Researcher: The target is a bacterial protein containing a transcriptional coactivator p15 (PC4) C-terminal domain, and the binder is an antibody Fv.

The target sequence, possibly just one domain, is: MADAKILATIERTDTEQLQISVSEYKGRSYLNMRIFYTTDDGATWLPTKKGVTFTPDQLDILTEAIEEAKQEFMSADAE

The starting design is: VH: QVQLVQSGAEVKKPGASVKVSCKASGYTFTDSIIHWVRQAPGQGLEWMGYILPETGYTKYNEKFRGKATMTSDTSASTAYMELSSLRSDDTAVYYCARQSLIIFEDIYWGQGTTVTVSS VL: DIVMTQSPSTLSASVGDRVTITCKASQDINEYLAWYQQKPGKAPKLLISDADSLQSGVPSRFSGSGSGTEFTLTISSLQPDDFATYFCQQYRKSPYTFGQGTKLEIK

A model of the two together, with the target as the first chain:
């Protein structure tokens, strides 16, 4: 995985994980949030169709949404 | 543009060995795995294994363990598969295929290498 | 090994027909299934990955569906260029086995 920088890995199951990464594809940079799978006990991880990408100009909107979600969860007694 | 160019056709006698090459271009060689797939004349496709060039890790279809040896040379952006102790039923077209470790749906195939084993 | 069984083995159809090819797995493969098209003398061409994700550049008349053990490839309106052999492949568990193939003949 030489051209991608993994920012975070979130375990889902023994064979699937969510990777948050930045990478380049056809000369453009992306933030990726994608499920990867393994069939060799983690020796290799391969991407699946389950994921989204963001361009750099979309990151401010994403950040605002994440901050709003954190505030919503801090108000958990509202449920 | 991703491209995989395989070495040319080979005619071998039983008992010999052959080394098929698969030269990659248009992407970072270590950002992918390379699969090997064979197709005997008039038959379907059979997955042989893959190599991860970044580390040299290999995963074989156990049917081919001991028959096939997969290697790579990162400095030449080339994957190799050597077949040993050839028999007539090793006659097939051998394909390499690149699958991205980063980009979903990013799979490219080489043109195939015909290996003919005859007495 | 996971056995992939395709049906039918050979299918004859006319231009414009809707064609369906089925692939059954001997055990649950979730959605880790690809469909390939192969013409004589050529390498296989990826059409669909993860059961229903259409490869870029593949005509929209091709579609896939299924999960678990039963999967289908559908061509909504058959074109002359679709004469080929079609293979499914599972990649849930090594070895990544292919189906035996379905030869599509255009009348």
């Amino acid at each position: 995985m030489a051209d991608a920088k993994i920012l975070a890995t979130i375990e889902r199951t023994d064979t699937e994980q969510l990777q948050i990464s930045v990478s380049e594809y056809k000369g453009r940079s992306y933030l990726n949030m994608r499920i990867f799978y393994t069939t060799d006990d983690g020796a290799t991880w391969l991407p699946t169709k389950k994921g989204v990408t963001f361009t750099p100009d979309q990151l401010d909107i994403l950040t605002e949404a994440i901050e709003e979600a954190k505030q919503e969860f801090m108000s958990a007694d509202a449920e | 543009q991703v491209q995989l160019v395989q070495s040319g056709a080979e005619v071998k006698k039983p008992g010999a060995s052959v080394k098929v090459s698969c030269k990659a271009s248009g992407y970072t060689f270590t950002d992918s795995i390379i699969h090997w797939v064979r197709q005997a004349p008039g038959q379907g496709l059979e997955w042989m294994g893959y190599i991860l060039p970044e580390t040299g890790y290999t995963k074989y279809n156990e049917k081919f363990r001991g028959k096939a040896t997969m290697t790579s040379d990162t400095s030449a952006s080339t994957a190799y598969m050597e077949l040993s102790s050839l028999r007539s039923d090793d006659t097939a077209v051998y394909y390499c295929a690149r699958q991205s470790l980063i980009i979903f749906e990013d799979i490219y195939w080489g043109q195939g290498t015909t290996v003919t084993v005859s007495s | 090994d996971i056995v992939m069984t395709q049906s039918p083995s050979t299918l004859s159809a006319s231009v414009g027909d809707r064609v369906t090819i089925t692939c059954k797995a001997s055990q649950d493969i979730n959605e880790y299934l690809a469909w390939y098209q192969q013409k004589p003398g050529k390498a296989p061409k990826l059409l669909i990955s993860d059961a229903d994700s259409l490869q870029s550049g593949v005509p929209s008349r091709f579609s896939g569906s299924g999960s678990g053990t039963e999967f289908t490839l559908t061509i909504s309106s058959l074109q002359p260029d679709d004469f080929a052999t079609y293979f499914c492949q599972q990649y849930r568990k090594s070895p990544y086995t292919f189906g035996q193939g379905t030869k599509l003949e255009i009348k």

Where does the antibody sit?

Modeller: Across target strands bearing Tyr25, Arg34 and Tyr37, and loop residues that include Thr39, Asp40 and the stretch from Ala43 to Lys50. All structures and binding outcomes here are computed predictions, not measurements. Numbering runs sequentially along each chain, without a standard antibody scheme, and each round is compared with the best design so far, the reference.

Researcher: Does heavy-chain phenylalanine 104 to glutamine compromise recognition of the target?

Modeller: Yes, predicted recognition is compromised. In CDR-H3, the phenylalanine lies against target Pro47, Thr48 and Lys49, a surface that a flexible polar amide probably covers less well. The variant has no reliable placement, so its contacts are unknown. The starting design remains the reference.

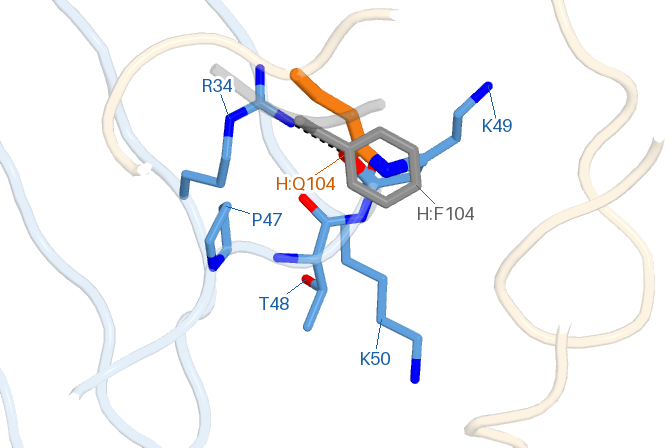
Heavy-chain phenylalanine 104 to glutamine, with the old side chain gray, the new one orange, and target Arg34 and Pro47 to Lys50 blue. Here and below, any dashes link polar atoms that lie close in one sampled model; the text counts only contacts that most of the models share.

Researcher: Assuming light-chain tyrosine 96 to tryptophan were built, would it beat the reference?

Modeller: Probably not; they'd be even. This CDR-L3 residue trades its hydrogen bond and packing with target Thr39 for contact with target Leu46. Elsewhere, new hydrogen bonds appear, while light-chain Glu31 loses its salt bridge to target Lys49. Gains and losses may cancel, and tyrosine stays.

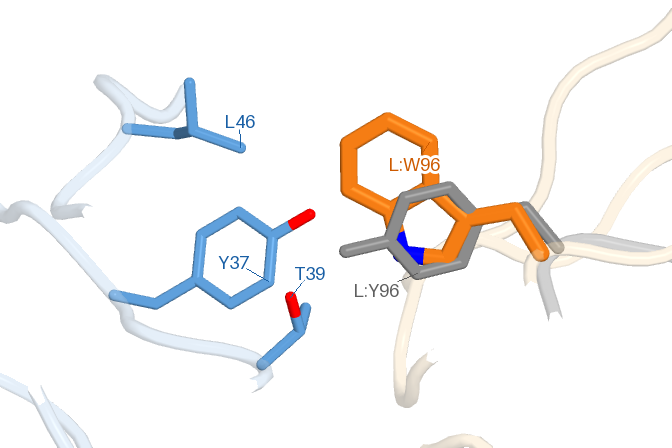
Light-chain tyrosine 96 to tryptophan, beside target Tyr37, Thr39 and Leu46.

Researcher: After heavy-chain aspartate 31 to asparagine and phenylalanine 104 to tyrosine, does the antibody bind more or less avidly?

Modeller: More avidly, the prediction suggests. In CDR-H1, Asp31 sits near the like charge of target Asp3, whereas neutral asparagine hydrogen-bonds to it. Heavy-chain Tyr104 keeps the old ring's contacts and also reaches target Arg34. Either relieved repulsion or broader packing could account for the gain, and both edits carry forward.

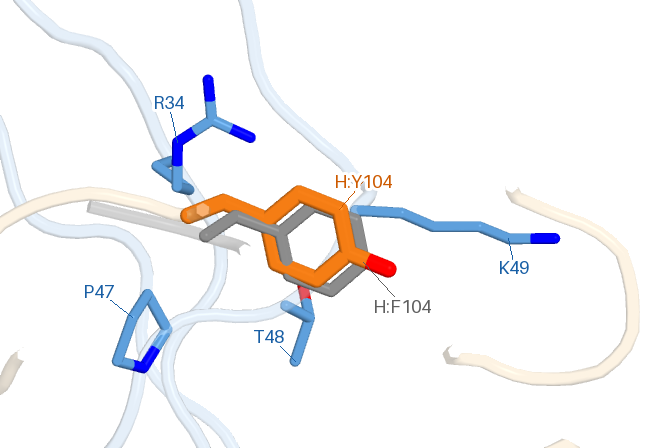
Heavy-chain phenylalanine 104 to tyrosine, with target Arg34, Pro47, Thr48 and Lys49.

Researcher: Frankly, is heavy-chain isoleucine 102 to leucine, with tyrosine 104 to aspartate, bad news for binding?

Modeller: Yes, predicted binding suffers badly, so neither is kept. In the reference, Ile102 of CDR-H3 touches target Ala4 and Tyr104 covers a broad patch; the variant cannot be placed with confidence. Exchanging a ring for a short carboxylate, costly to bury, is my main suspect, though the leucine may contribute.

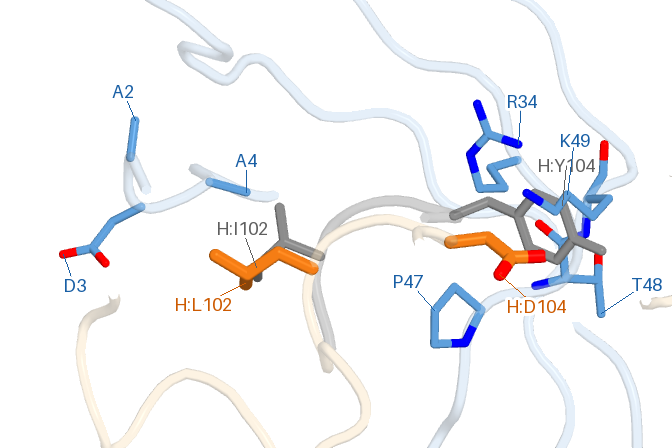
Heavy-chain isoleucine 102 to leucine and tyrosine 104 to aspartate, with target Ala4, Arg34 and Pro47 to Lys49.

Researcher: Evaluate heavy-chain glutamate 105 to arginine against the reference.

Modeller: It probably underperforms, and glutamate stays. This CDR-H3 residue only grazes target Tyr25, and the variant has no dependable pose, so contacts don't explain the loss. A positive charge might be unwelcome at a site carrying arginine and lysines.

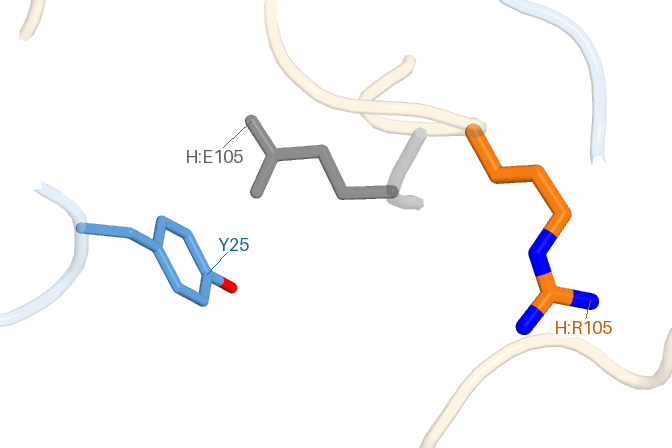
Heavy-chain glutamate 105 to arginine, near target Tyr25.

Researcher: After heavy-chain serine 100 to threonine and light-chain aspartate 52 to serine, how well does it bind?

Modeller: Probably far less well than before, and both are dropped. Asp52 in CDR-L2 forms a salt bridge with target Lys49, which serine cannot replace. Ser100 in CDR-H3 brushes target Leu46 and Pro47, and threonine's branch might disturb the antibody loop. The variant's position is uncertain, and either edit could be responsible.

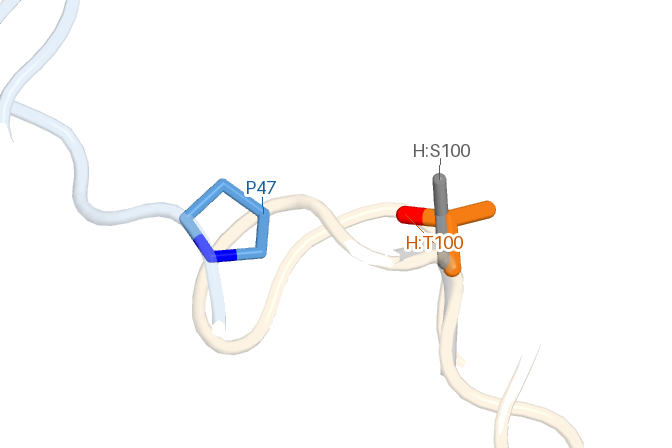
Heavy-chain serine 100 to threonine, overlaid on the reference pose beside target Pro47.

Researcher: Does light-chain serine 94 to isoleucine compromise recognition?

Modeller: No, predicted recognition improves. The serine in CDR-L3 has no lasting contact with the target, while isoleucine rests against target Thr39. The larger nonpolar side chain plausibly buries surface that serine leaves open. It joins the reference.

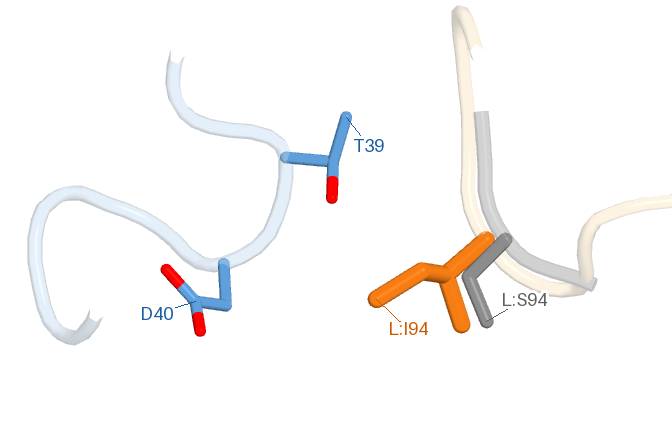
Light-chain serine 94 to isoleucine, with target Thr39 and Asp40.

Researcher: If light-chain tyrosine 96 to isoleucine were built, would it beat the reference?

Modeller: Probably not; it would fall short. Tyrosine's hydrogen bond and packing with target Thr39 disappear, and isoleucine finds no stable partner. Despite gains elsewhere, light-chain Asp50 also loses a backbone hydrogen bond to target Lys49. Since tryptophan is tolerated here, aromatic reach seems more important than the hydroxyl. Tyrosine stays.

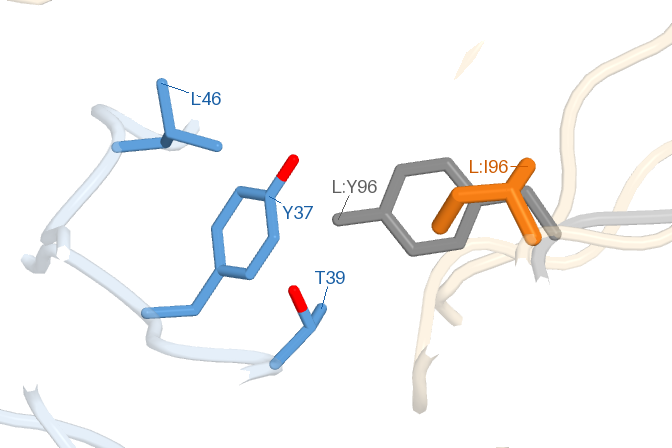
Light-chain tyrosine 96 to isoleucine, with target Tyr37, Thr39 and Leu46.

Researcher: After heavy-chain isoleucine 102 to tryptophan and tyrosine 104 to leucine, does it bind more or less avidly?

Modeller: Less avidly, as modelled, and the reference stands. Tryptophan keeps target Ala4 and adds Ile6, but leucine holds only target Thr48 and Lys49, giving up Arg34 and Pro47. That loss may outweigh the added packing, although neither edit is tested alone.

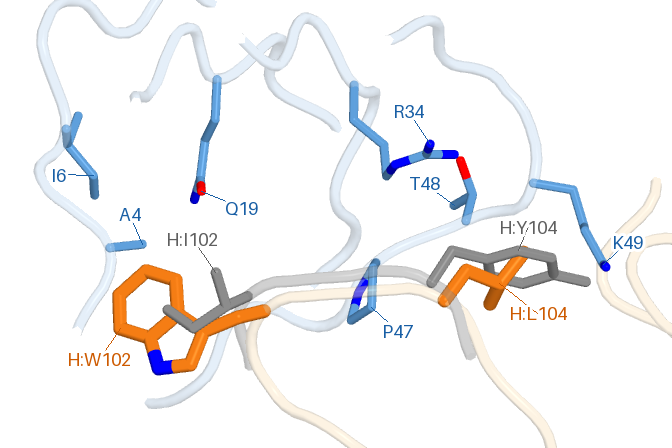
Heavy-chain isoleucine 102 to tryptophan and tyrosine 104 to leucine, with target Ala4, Ile6, Arg34 and Pro47 to Lys49.

Researcher: Are heavy-chain glutamate 54 to tyrosine, tyrosine 57 to phenylalanine and serine 100 to threonine bad news together?

Modeller: Yes, computed binding falls sharply, with no trustworthy pose, and none is kept. In the reference's CDR-H2, Glu54 makes no consistent contact, while Tyr57 lies on target Ala43 and Thr44. Heavy-chain Thr100 now features in two large losses, which casts suspicion on it without isolating it.

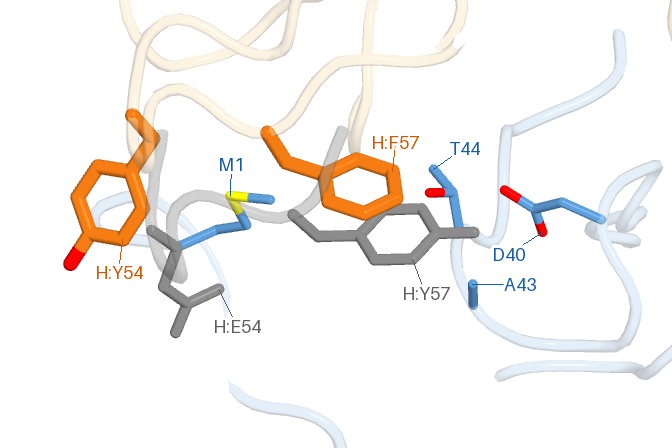
Heavy-chain glutamate 54 to tyrosine and tyrosine 57 to phenylalanine, with target Met1, Asp40, Ala43 and Thr44.

Researcher: Evaluate light-chain asparagine 30 to aspartate together with tyrosine 91 to histidine.

Modeller: The pair probably outperforms the reference, and both carry forward. In CDR-L3, Tyr91 simply leans on target Tyr37, whereas the smaller histidine hydrogen-bonds to it through both backbone and side chain. Position 30 in CDR-L1 has no steady partner before or after. The histidine offers the visible explanation, but a longer-range effect of the added charge is possible.

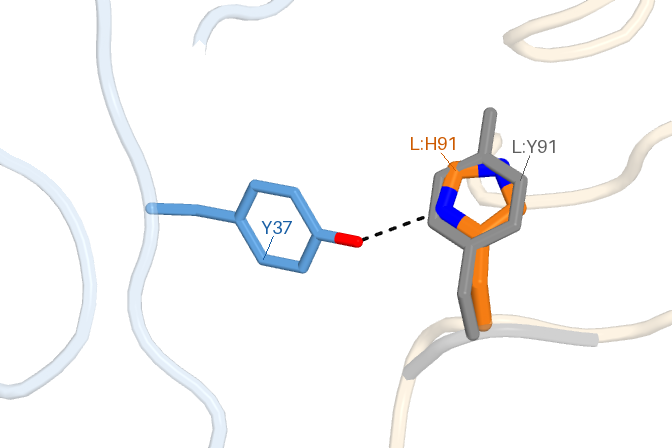
Light-chain tyrosine 91 to histidine, beside target Tyr37.

Researcher: After heavy-chain isoleucine 103 to valine, how well does it bind?

Modeller: Probably about as well as before. The isoleucine in CDR-H3 packs against target Tyr25, while the shorter valine merely skims target Pro47. That suggests isoleucine's contact contributes little. The reference is unchanged.

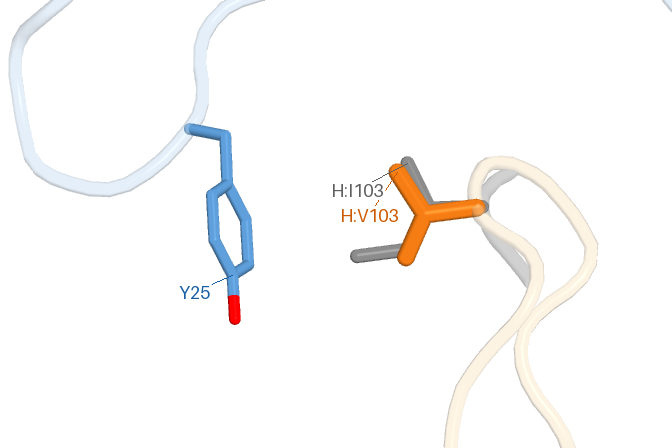
Heavy-chain isoleucine 103 to valine, near target Tyr25.

Researcher: Does heavy-chain tyrosine 104 to glutamine compromise recognition?

Modeller: Yes, predicted recognition is severely compromised. Glutamine retains target Thr48 and Lys49 but loses Arg34 and Pro47. Heavy-chain Ile103 picks up target Arg34, apparently without compensating, and heavy-chain Tyr57 slips off target Thr44. As in the first round, a lone edit points to the value of an aromatic ring here, so tyrosine stays.

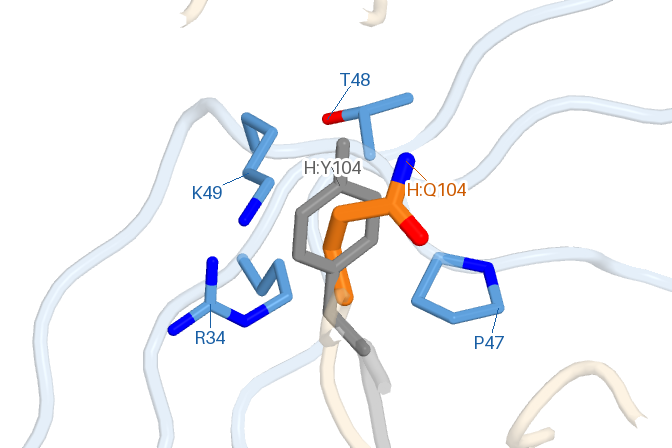
Heavy-chain tyrosine 104 to glutamine, with target Arg34, Pro47, Thr48 and Lys49.

Researcher: Assuming light-chain aspartate 52 to lysine were built, would it beat the reference?

Modeller: Probably not; it would fall short. The salt bridge to target Lys49 goes, and the new lysine settles on nothing. Light-chain Asp50 also loses packing and a backbone hydrogen bond with that target residue. Hydrogen bonds gained elsewhere seem unable to offset the charge reversal, and aspartate stays.

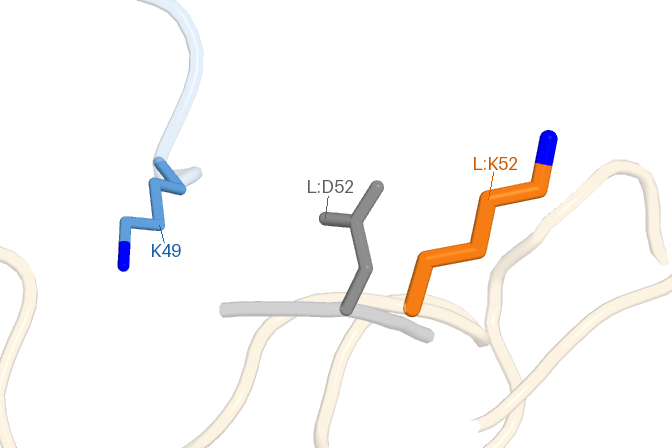
Light-chain aspartate 52 to lysine, beside target Lys49.

Researcher: After heavy-chain threonine 28 to serine and isoleucine 103 to valine, plus light-chain tyrosine 32 to asparagine, does it bind more or less avidly?

Modeller: Far less avidly, by prediction, and all are dropped. Tyr32 in CDR-L1 hydrogen-bonds to target Glu16 and packs against target Tyr37 and Thr48; asparagine scarcely reaches Tyr37. Heavy-chain Tyr104 also loses target Arg34. Heavy-chain Ser28 gives up only a faint touch on target Met1, and the valine, neutral alone, here still meets target Tyr25. The missing light-chain ring is therefore the likeliest cause, though unproven.

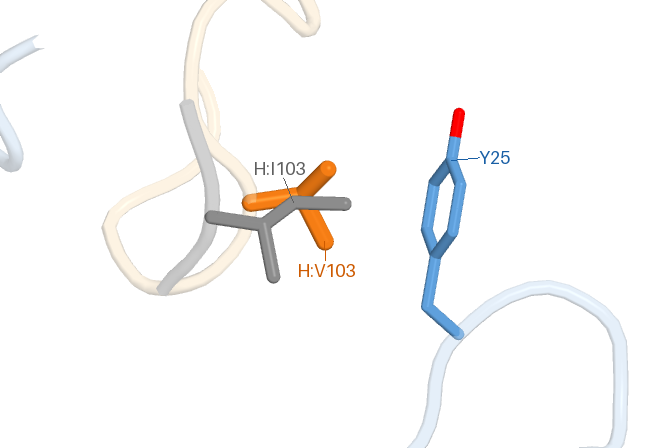
Heavy-chain isoleucine 103 to valine, shown with target Tyr25.

Researcher: Plainly, is heavy-chain isoleucine 103 to phenylalanine bad news for binding?

Modeller: No, good news: predicted binding rises. Phenylalanine keeps target Tyr25 and extends to Ser23 on the same strand, while heavy-chain Asn31 regains its hydrogen bond to target Asp3. A flat ring probably covers this strand better than either isoleucine or valine. The edit is kept.

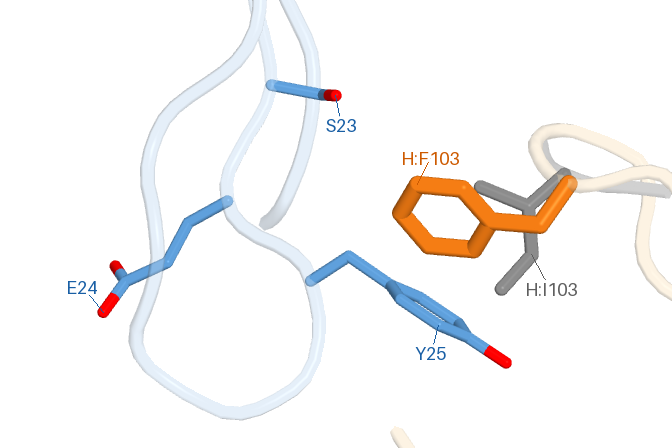
Heavy-chain isoleucine 103 to phenylalanine, with target Ser23, Glu24 and Tyr25.

Researcher: Evaluate heavy-chain leucine 52 to asparagine, with light-chain serine 53 to tyrosine and tyrosine 96 to tryptophan.

Modeller: This variant probably outperforms the reference, and all three edits are kept. Light-chain Trp96 gives up the hydrogen bond to target Thr39 but spans both that residue and target Leu46. Light-chain Tyr53 lies against target Lys49, as the serine does. Heavy-chain Asn52 loses leucine's glancing contact with target Thr44, heavy-chain Tyr50 switches from hydrogen bonding to packing there, and heavy-chain Lys59 meets target Asp40. Tryptophan alone is neutral in the starting design, so the gain may come from its companions or its altered surroundings.

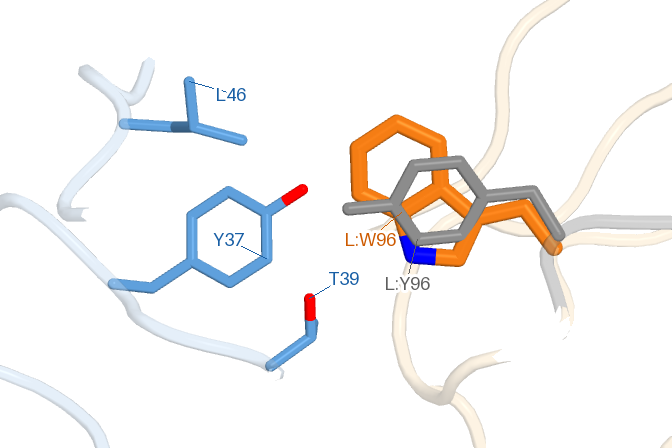
Light-chain tyrosine 96 to tryptophan, among target Tyr37, Thr39 and Leu46.

Researcher: Which design is best overall?

Modeller: That last one, predicted to bind far better than the start, with a confidently modelled interface. It carries heavy-chain Asn31, Asn52, Phe103 and Tyr104, and light-chain Asp30, Tyr53, His91, Ile94 and Trp96.

Its sequence is: VH: QVQLVQSGAEVKKPGASVKVSCKASGYTFTNSIIHWVRQAPGQGLEWMGYINPETGYTKYNEKFRGKATMTSDTSASTAYMELSSLRSDDTAVYYCARQSLIFYEDIYWGQGTTVTVSS VL: DIVMTQSPSTLSASVGDRVTITCKASQDIDEYLAWYQQKPGKAPKLLISDADYLQSGVPSRFSGSGSGTEFTLTISSLQPDDFATYFCQQHRKIPWTFGQGTKLEIK

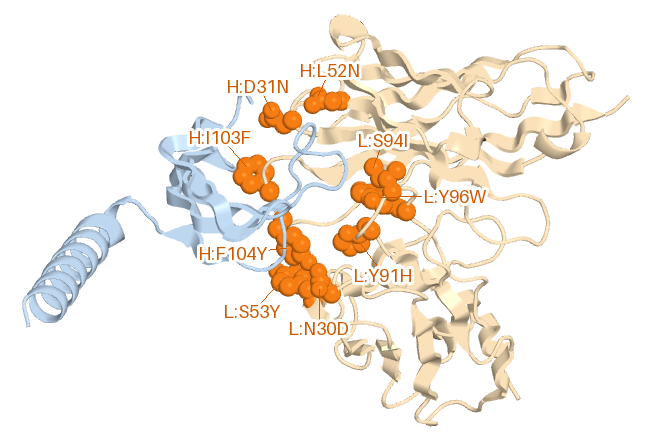
The final complex, with the target pale blue, the binder pale orange, and side chains that differ from the start as orange spheres.

Researcher: What does this target want from a binder?

Modeller: The predictions favor aromatic rings in CDR-H3: heavy-chain Phe103 over target Ser23 and Tyr25, and especially heavy-chain Tyr104 across target Arg34 and Pro47 to Lys49. On the light chain, they favor an acid at 52 facing target Lys49, with a nonpolar side chain at 94 and an aromatic at 96 around target Thr39.

Less directly, combined edits support a neutral hydrogen-bonding residue at heavy-chain 31 beside target Asp3, and light-chain Tyr32 and His91 around target Tyr37.

The predictions disfavor losing the rings at heavy-chain 104 or light-chain 96, and placing positive charges at heavy-chain 105 or light-chain 52. More tentatively, they warn against threonine at heavy-chain 100 and a short side chain at light-chain 32.